Designing a minibinder against a Cellulomonas hominis protein

The target was the DUF4325 domain-containing protein from Cellulomonas hominis.

Target sequence: MMISLIDETGPFAENKERAKSLRTRSILPAVKRGEDVTLDFDGVYLTTQSFVHALVATAIRDYDGLDHLVFKNCDPNVRSIIEIVVSYCQENWGEGVQTPEV

Starting binder: NKIPTRKEFKQMALDQYNNLVPLAKELIKKIKEVKGDEKDKKLEEDLKRALRIAEDNLGWLAFIYNQ

A model of the two together, with the target as the first chain:
Amino acid sequence: MMISLIDETGPFAENKERAKSLRTRSILPAVKRGEDVTLDFDGVYLTTQSFVHALVATAIRDYDGLDHLVFKNCDPNVRSIIEIVVSYCQENWGEGVQTPEV
Amino acid sequence: NKIPTRKEFKQMALDQYNNLVPLAKELIKKIKEVKGDEKDKKLEEDLKRALRIAEDNLGWLAFIYNQ
């Protein structure tokens, strides 16, 4: 399946409720079925760590779903934030084991 | 999907922090140039939104680096 983030967020992918909606209705169902999800960031100028975390963290940490997530058309700043968040989700770098409530 | 070492992860955060600092400075400059101009009100709002996002990211990247 393909999700065009520009249609969901406009050029600023920052709204956590939008990310949670996409997670619940589209990303998690597809990952649970073993299907690939293409997240197309064409037209997205900037994103936040909280948006990306809300979008992908559950799939990665709880369903081992990273291999099903395809990130396309990411500008350098967006790509860098995504890579850092994904790395964070794969490891607990904080002061203890924490699962963010998002 | 390589998992970076802790040192590599901190370096990724520092690199992106250093990439975002010049962007934030340029956004501040552009906001000053368009501030108060009615024709540029939409642009001013978008620039302020971008600056808020960059500042949020800078704070988070600094937090990551200090872990």

Every binding outcome here was inferred from predicted structures, and nothing was measured.

With valine in place of the binder's Leu61, the modelled complex bound less favorably than the starting design. Leucine, on the second helix, had grazed the target's Ile84, and valine grazed both Ile81 and Ile84. Such light contacts did not explain the loss, though branching close to the backbone generally suits a helix less well.

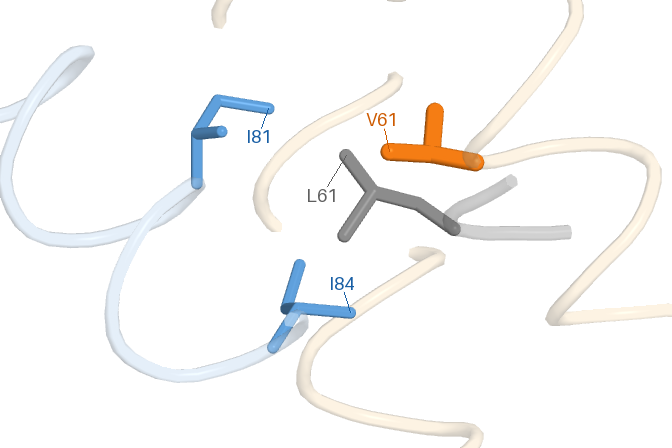
Valine in place of Leu61 near the target's Ile81 and Ile84, with the old side chain gray, the new one orange and target residues blue. Dashes in these pictures mark polar contacts in a single prediction; the text follows the consensus of the predictions, so the two can differ.

Threonine in place of Asn19, on the binder's first helix, outperformed the starting design in the predictions and became the current lead. Both side chains only brushed the target's Asn77. Elsewhere, the binder's Asn57 gained a hydrogen bond to the backbone of the target's Gln49, so the benefit may have been indirect.

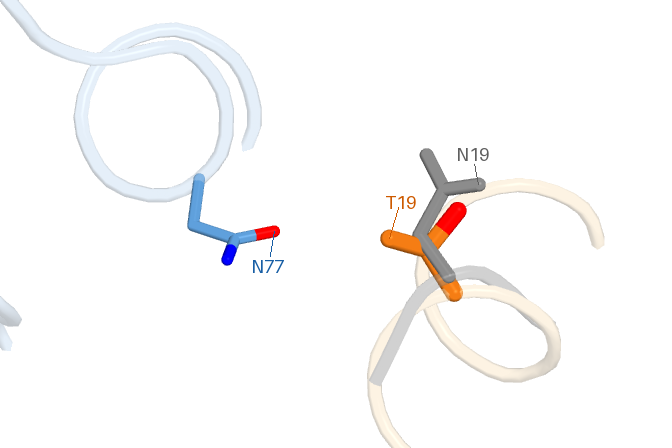
Threonine in place of Asn19, beside the target's Asn77.

Putting lysine in place of the binder's Ile64 was expected to make binding far weaker. Isoleucine had rested against the target's Tyr88, whereas the variant could not be placed reliably on the target. A charged side chain probably suited this nonpolar contact poorly.

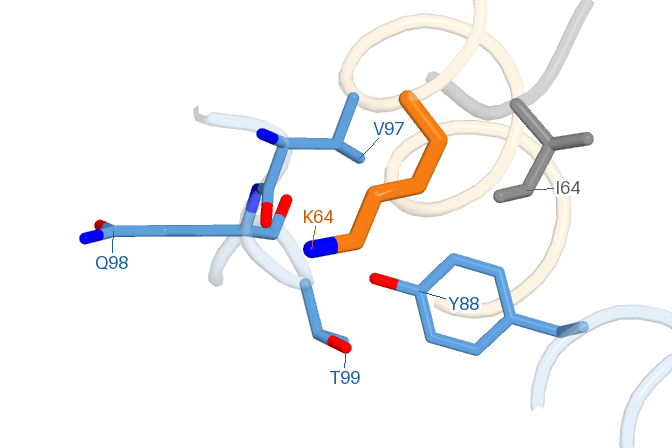
Lysine in place of Ile64, overlaid on the earlier pose, with the target's Tyr88, Val97, Gln98 and Thr99.

When tryptophan was introduced in place of the binder's Gly59, predicted binding improved, and the edit joined Thr19 in the current lead. Neither residue made steady contact with the target, and the binder's Ile64 actually lost its packing against the target's Tyr88. The contacts offered no explanation, but replacing a flexible glycine may have steadied the second helix.

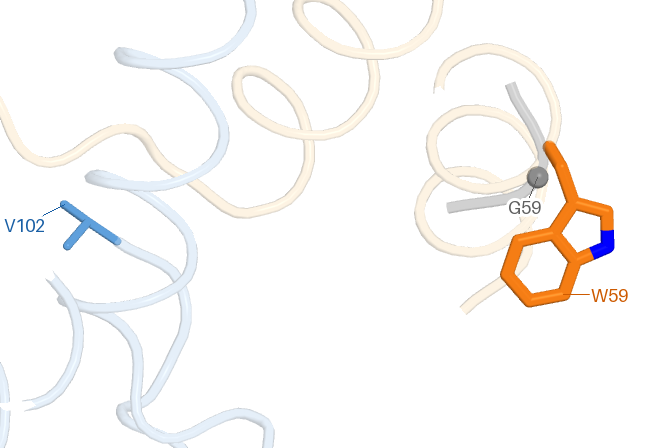
Tryptophan in place of Gly59, with the target's Val102.

Leucine in place of Phe9, on the binder's first helix, was about neutral for predicted affinity and was not kept. Phenylalanine had lain against the target's Ile84, Ser87, Tyr88 and Trp93. Leucine retained all but Ser87, while the binder's Ile64 regained Tyr88. Apparently a sizeable hydrophobic side chain could serve here without being aromatic.

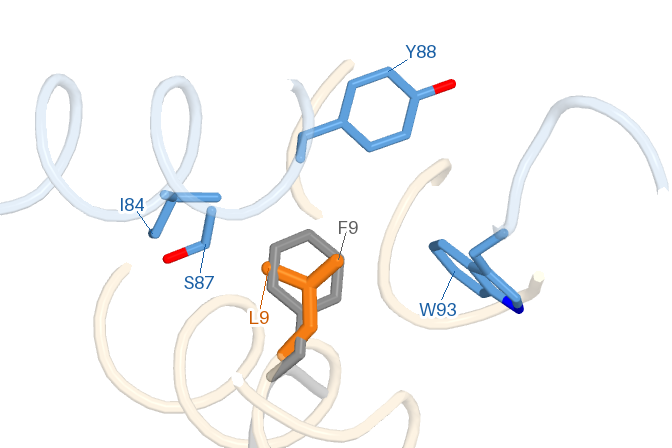
Leucine in place of Phe9, among the target's Ile84, Ser87, Tyr88 and Trp93.

For glutamate in place of the binder's Arg49, computed affinity fell below that of the current lead. Arginine had packed against the target's Phe12 and Glu14, forming a salt bridge with the latter. Glutamate kept Phe12 but brought a negative charge close to Glu14, plausibly turning attraction into repulsion. The binder's Asn57 also lost its bond to the target's Gln49 backbone.

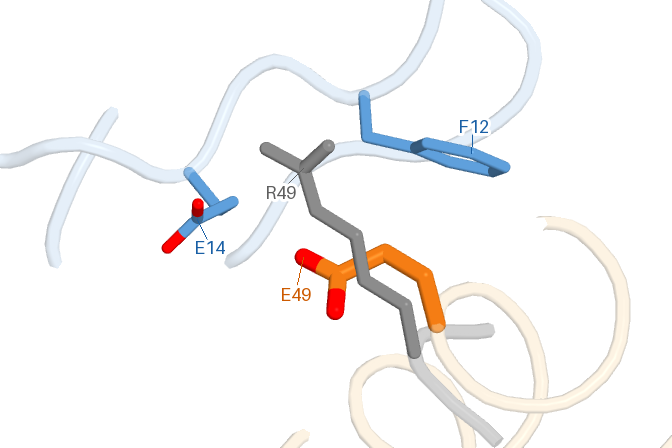
Glutamate in place of Arg49, beside the target's Phe12 and Glu14.

In simulations, the variant with valine in place of the binder's Trp60 bound far less favorably than the current lead. Tryptophan had spread from the second helix across the target's Gln49, Ile84 and Val85. With valine, no dependable binding arrangement emerged, suggesting that a small hydrophobic group could not cover for the broad ring.

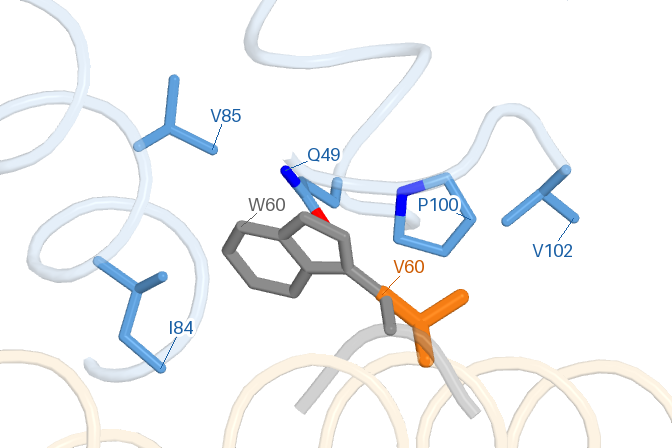
Valine in place of Trp60, with the target's Gln49, Ile84, Val85, Pro100 and Val102.

Histidine in place of the binder's Asn57 underperformed the current lead in the predictions. Asparagine had hydrogen-bonded to the target's backbone at Thr47 and Gln49 and packed against its Ile81. Histidine kept only the packing, and the binder's Gln16 traded its bonds to the target's Asn77 and Ser80 side chains for one to the Ser80 backbone. The compact amide probably fitted the target's backbone in a way the ring could not.

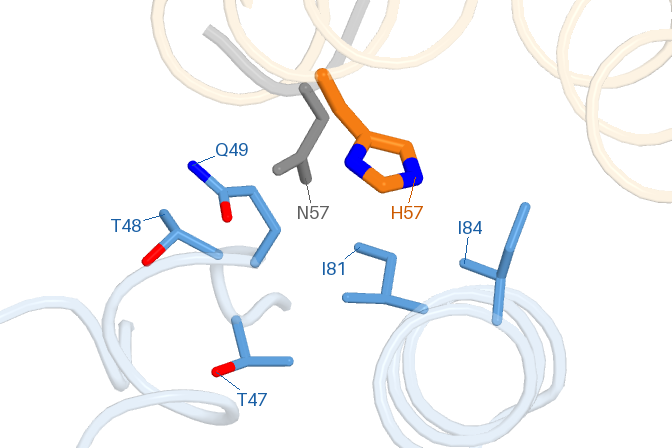
Histidine in place of Asn57, with the target's Thr47, Thr48, Gln49, Ile81 and Ile84.

Placing glutamine at the start of the binder's first helix, in place of Arg6, was expected to make little difference, and the current lead stood. Both residues leaned on the target's Trp93, so that contact seemed not to need a positive charge.

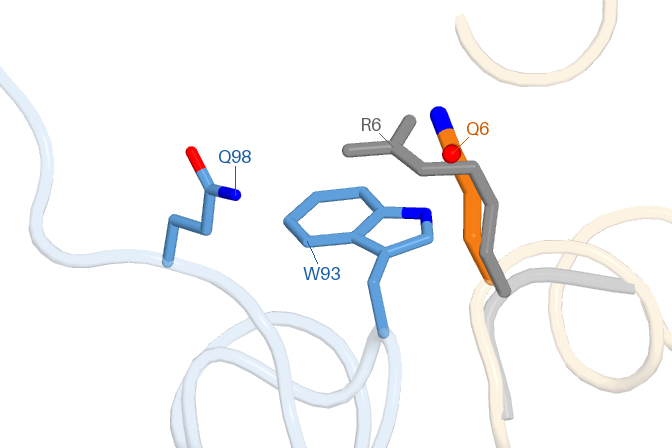
Glutamine in place of Arg6, near the target's Trp93 and Gln98.

When proline went in place of the binder's Ile64, predicted binding weakened greatly. Isoleucine only skimmed the target's Ile84 in the current lead, yet the variant had no trustworthy docked position. Proline lacks the backbone hydrogen a helix needs and may have distorted this one. Together with the lysine result, this suggested a need for a nonpolar residue compatible with a helix.

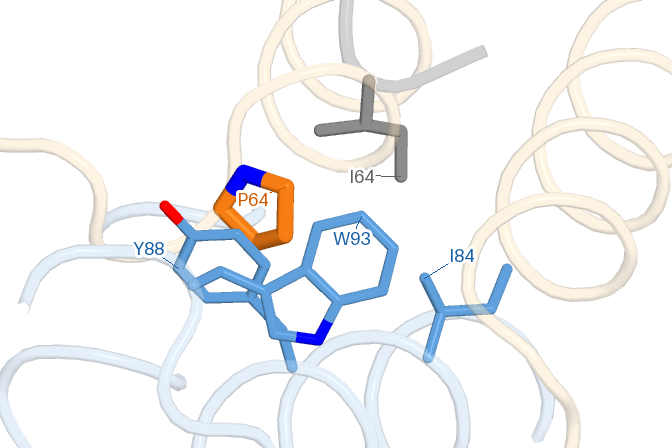
Proline in place of Ile64, overlaid on the earlier pose, with the target's Ile84, Tyr88 and Trp93.

Methionine in place of the binder's Leu61 sharply reduced predicted affinity. It pressed on the target's Ile84, which leucine had only grazed, but the binder's Arg49 lost its packing on the target's Glu14, and its Asn57 lost the bond to the target's Gln49 backbone. Since valine had also fared worse, leucine's particular shape may have helped seat the helix.

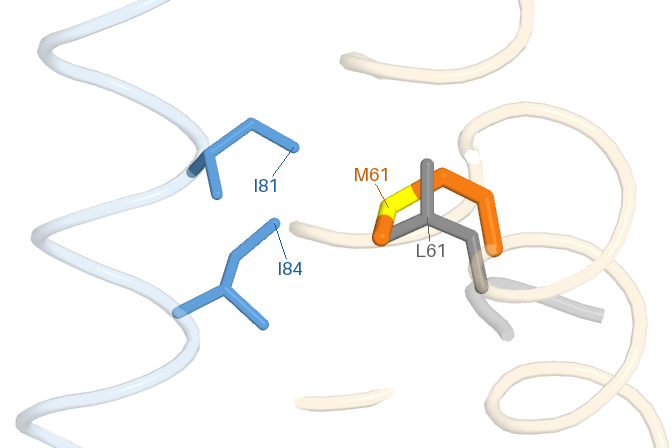
Methionine in place of Leu61, near the target's Ile81 and Ile84.

With leucine in place of the binder's Ala50, computed affinity dropped far below the current lead's. Alanine had sat against Phe12 in a target loop, and the variant's placement became uncertain. There was probably room for only a small side chain beneath that ring.

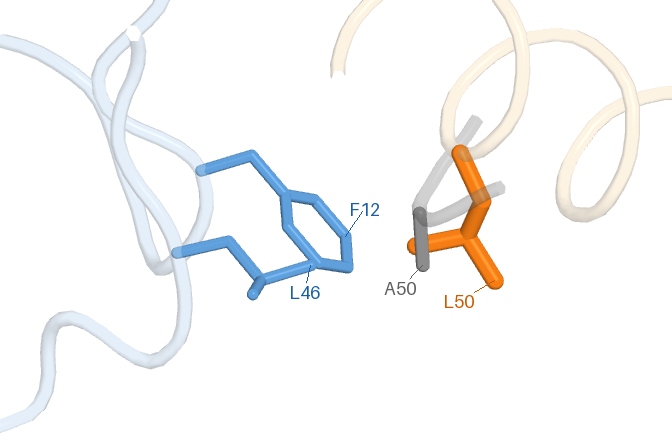
Leucine in place of Ala50, with the target's Phe12 and Leu46.

The variant with histidine in place of the binder's Arg49 bound far less favorably in simulations. Histidine still packed against the target's Phe12 and Glu14, but a hydrogen bond replaced the salt bridge. The binder's Ile53 also lost the target's Thr48, and its Asn57 lost the target's Gln49 backbone. Both edits at this position pointed to the value of a long, positive side chain, though charge alone could not explain why histidine cost more than glutamate.

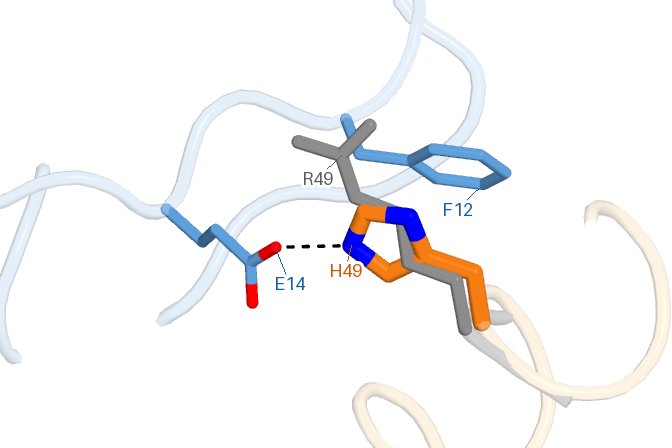
Histidine in place of Arg49, beside the target's Phe12 and Glu14.

Lysine in place of Gln16, on the binder's first helix, fell short of the current lead in the predictions. It preserved glutamine's hydrogen bonds to the target's Asn77 and Ser80 and its packing on Ser80 and Ile84, and added Ile81. The binder's Ala50, however, lost the target's Phe12. A charge beside those isoleucines may have been costly despite the added contact.

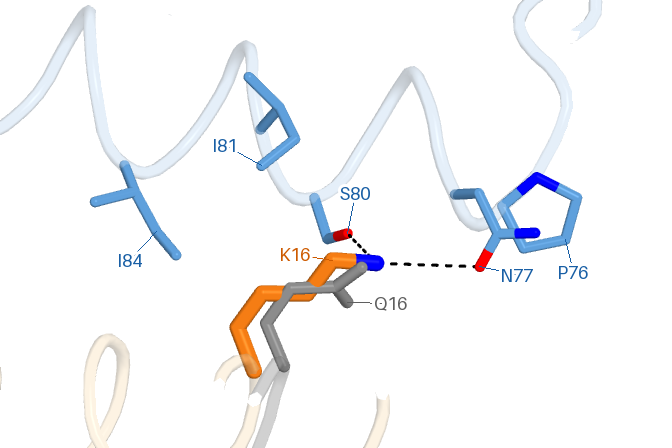
Lysine in place of Gln16, with the target's Pro76, Asn77, Ser80, Ile81 and Ile84.

Putting leucine in place of Pro4, in the binder's opening loop, was expected to weaken binding. Proline had packed against the target's Ser87, which leucine scarcely reached. The rigid ring may have held the loop against the target.

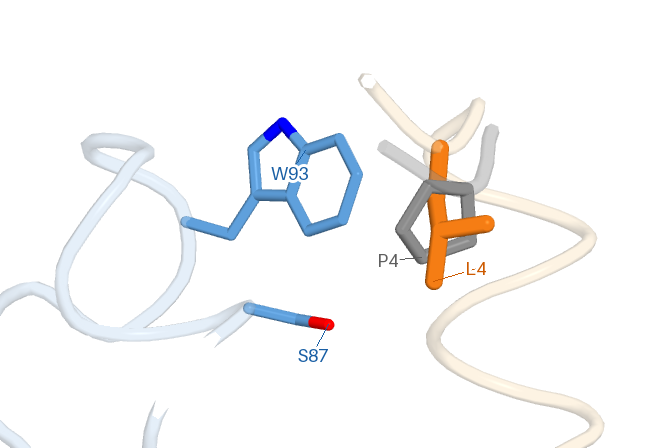
Leucine in place of Pro4, near the target's Ser87 and Trp93.

When tryptophan was introduced in place of the binder's Arg6, modelled binding weakened. It kept arginine's contact with the target's Trp93 and added Val97, so lost packing was no explanation. Given that glutamine had been tolerated, the position may have preferred a flexible polar side chain to a bulky ring.

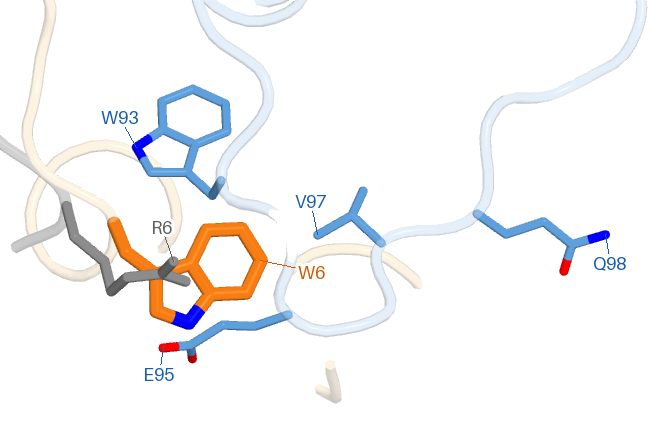
Tryptophan in place of Arg6, with the target's Trp93, Glu95, Val97 and Gln98.

Glutamate in place of the binder's Ile53 greatly reduced predicted affinity. Isoleucine had nestled among the target's Phe12, Glu14, Leu46 and Thr48, and the variant yielded no convincing complex. Burying a negative charge in this partly hydrophobic site, next to the target's own glutamate, was the likely problem.

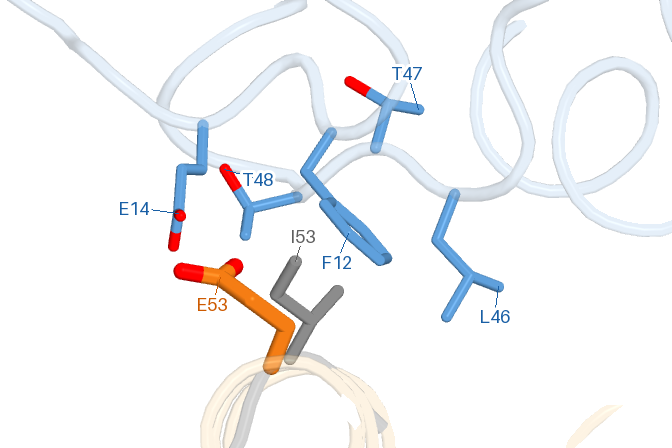
Glutamate in place of Ile53, overlaid on the earlier pose, with the target's Phe12, Glu14, Leu46, Thr47 and Thr48.

For valine in place of Ala13, on the binder's first helix, computed affinity rose above the current lead's, and the edit was kept. Both residues touched the target's Ile84 only lightly, but the binder's Ile64 recovered its packing on the target's Tyr88. The extra bulk may have adjusted how the helices sat together.

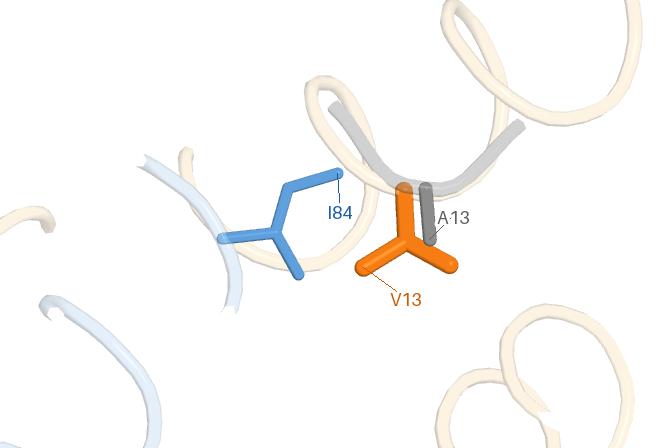
Valine in place of Ala13, beside the target's Ile84.

That variant was the best overall, carrying valine in place of Ala13, threonine in place of Asn19 and tryptophan in place of Gly59. It was predicted to bind far better than the starting design, with a confidently modelled interface.

Final binder: NKIPTRKEFKQMVLDQYNTLVPLAKELIKKIKEVKGDEKDKKLEEDLKRALRIAEDNLWWLAFIYNQ

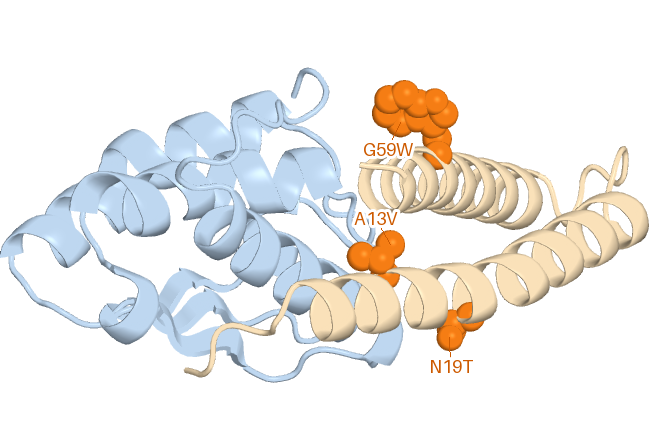
The final complex, with the target pale blue, the binder pale orange and the side chains changed from the start as orange spheres.

So what did this target want? Along its helical surface around Ile84, Val85 and Tyr88, the predictions favored hydrophobic cover from the binder: broad Trp60, Leu61, Ile64, and phenylalanine or leucine at position 9. At the target's Phe12 and Glu14 loop, they favored the binder's positive Arg49, small Ala50 and nonpolar Ile53. Neutral amides suited the polar contacts, with the binder's Asn57 meeting the target's Thr47 and Gln49 backbone, and its Gln16 meeting the target's Asn77 and Ser80. The binder's Pro4 was worth keeping against the target's Ser87.

The predictions disfavored negative charge near the target's Glu14 and, on the binder, lysine at 16 or 64, proline at 64, extra bulk at 6 or 50, and a small residue at 60. Added contacts alone did not ensure improvement. The gains came at positions with little or no direct contact, which suggested preserving the main interface while tuning the residues that supported it.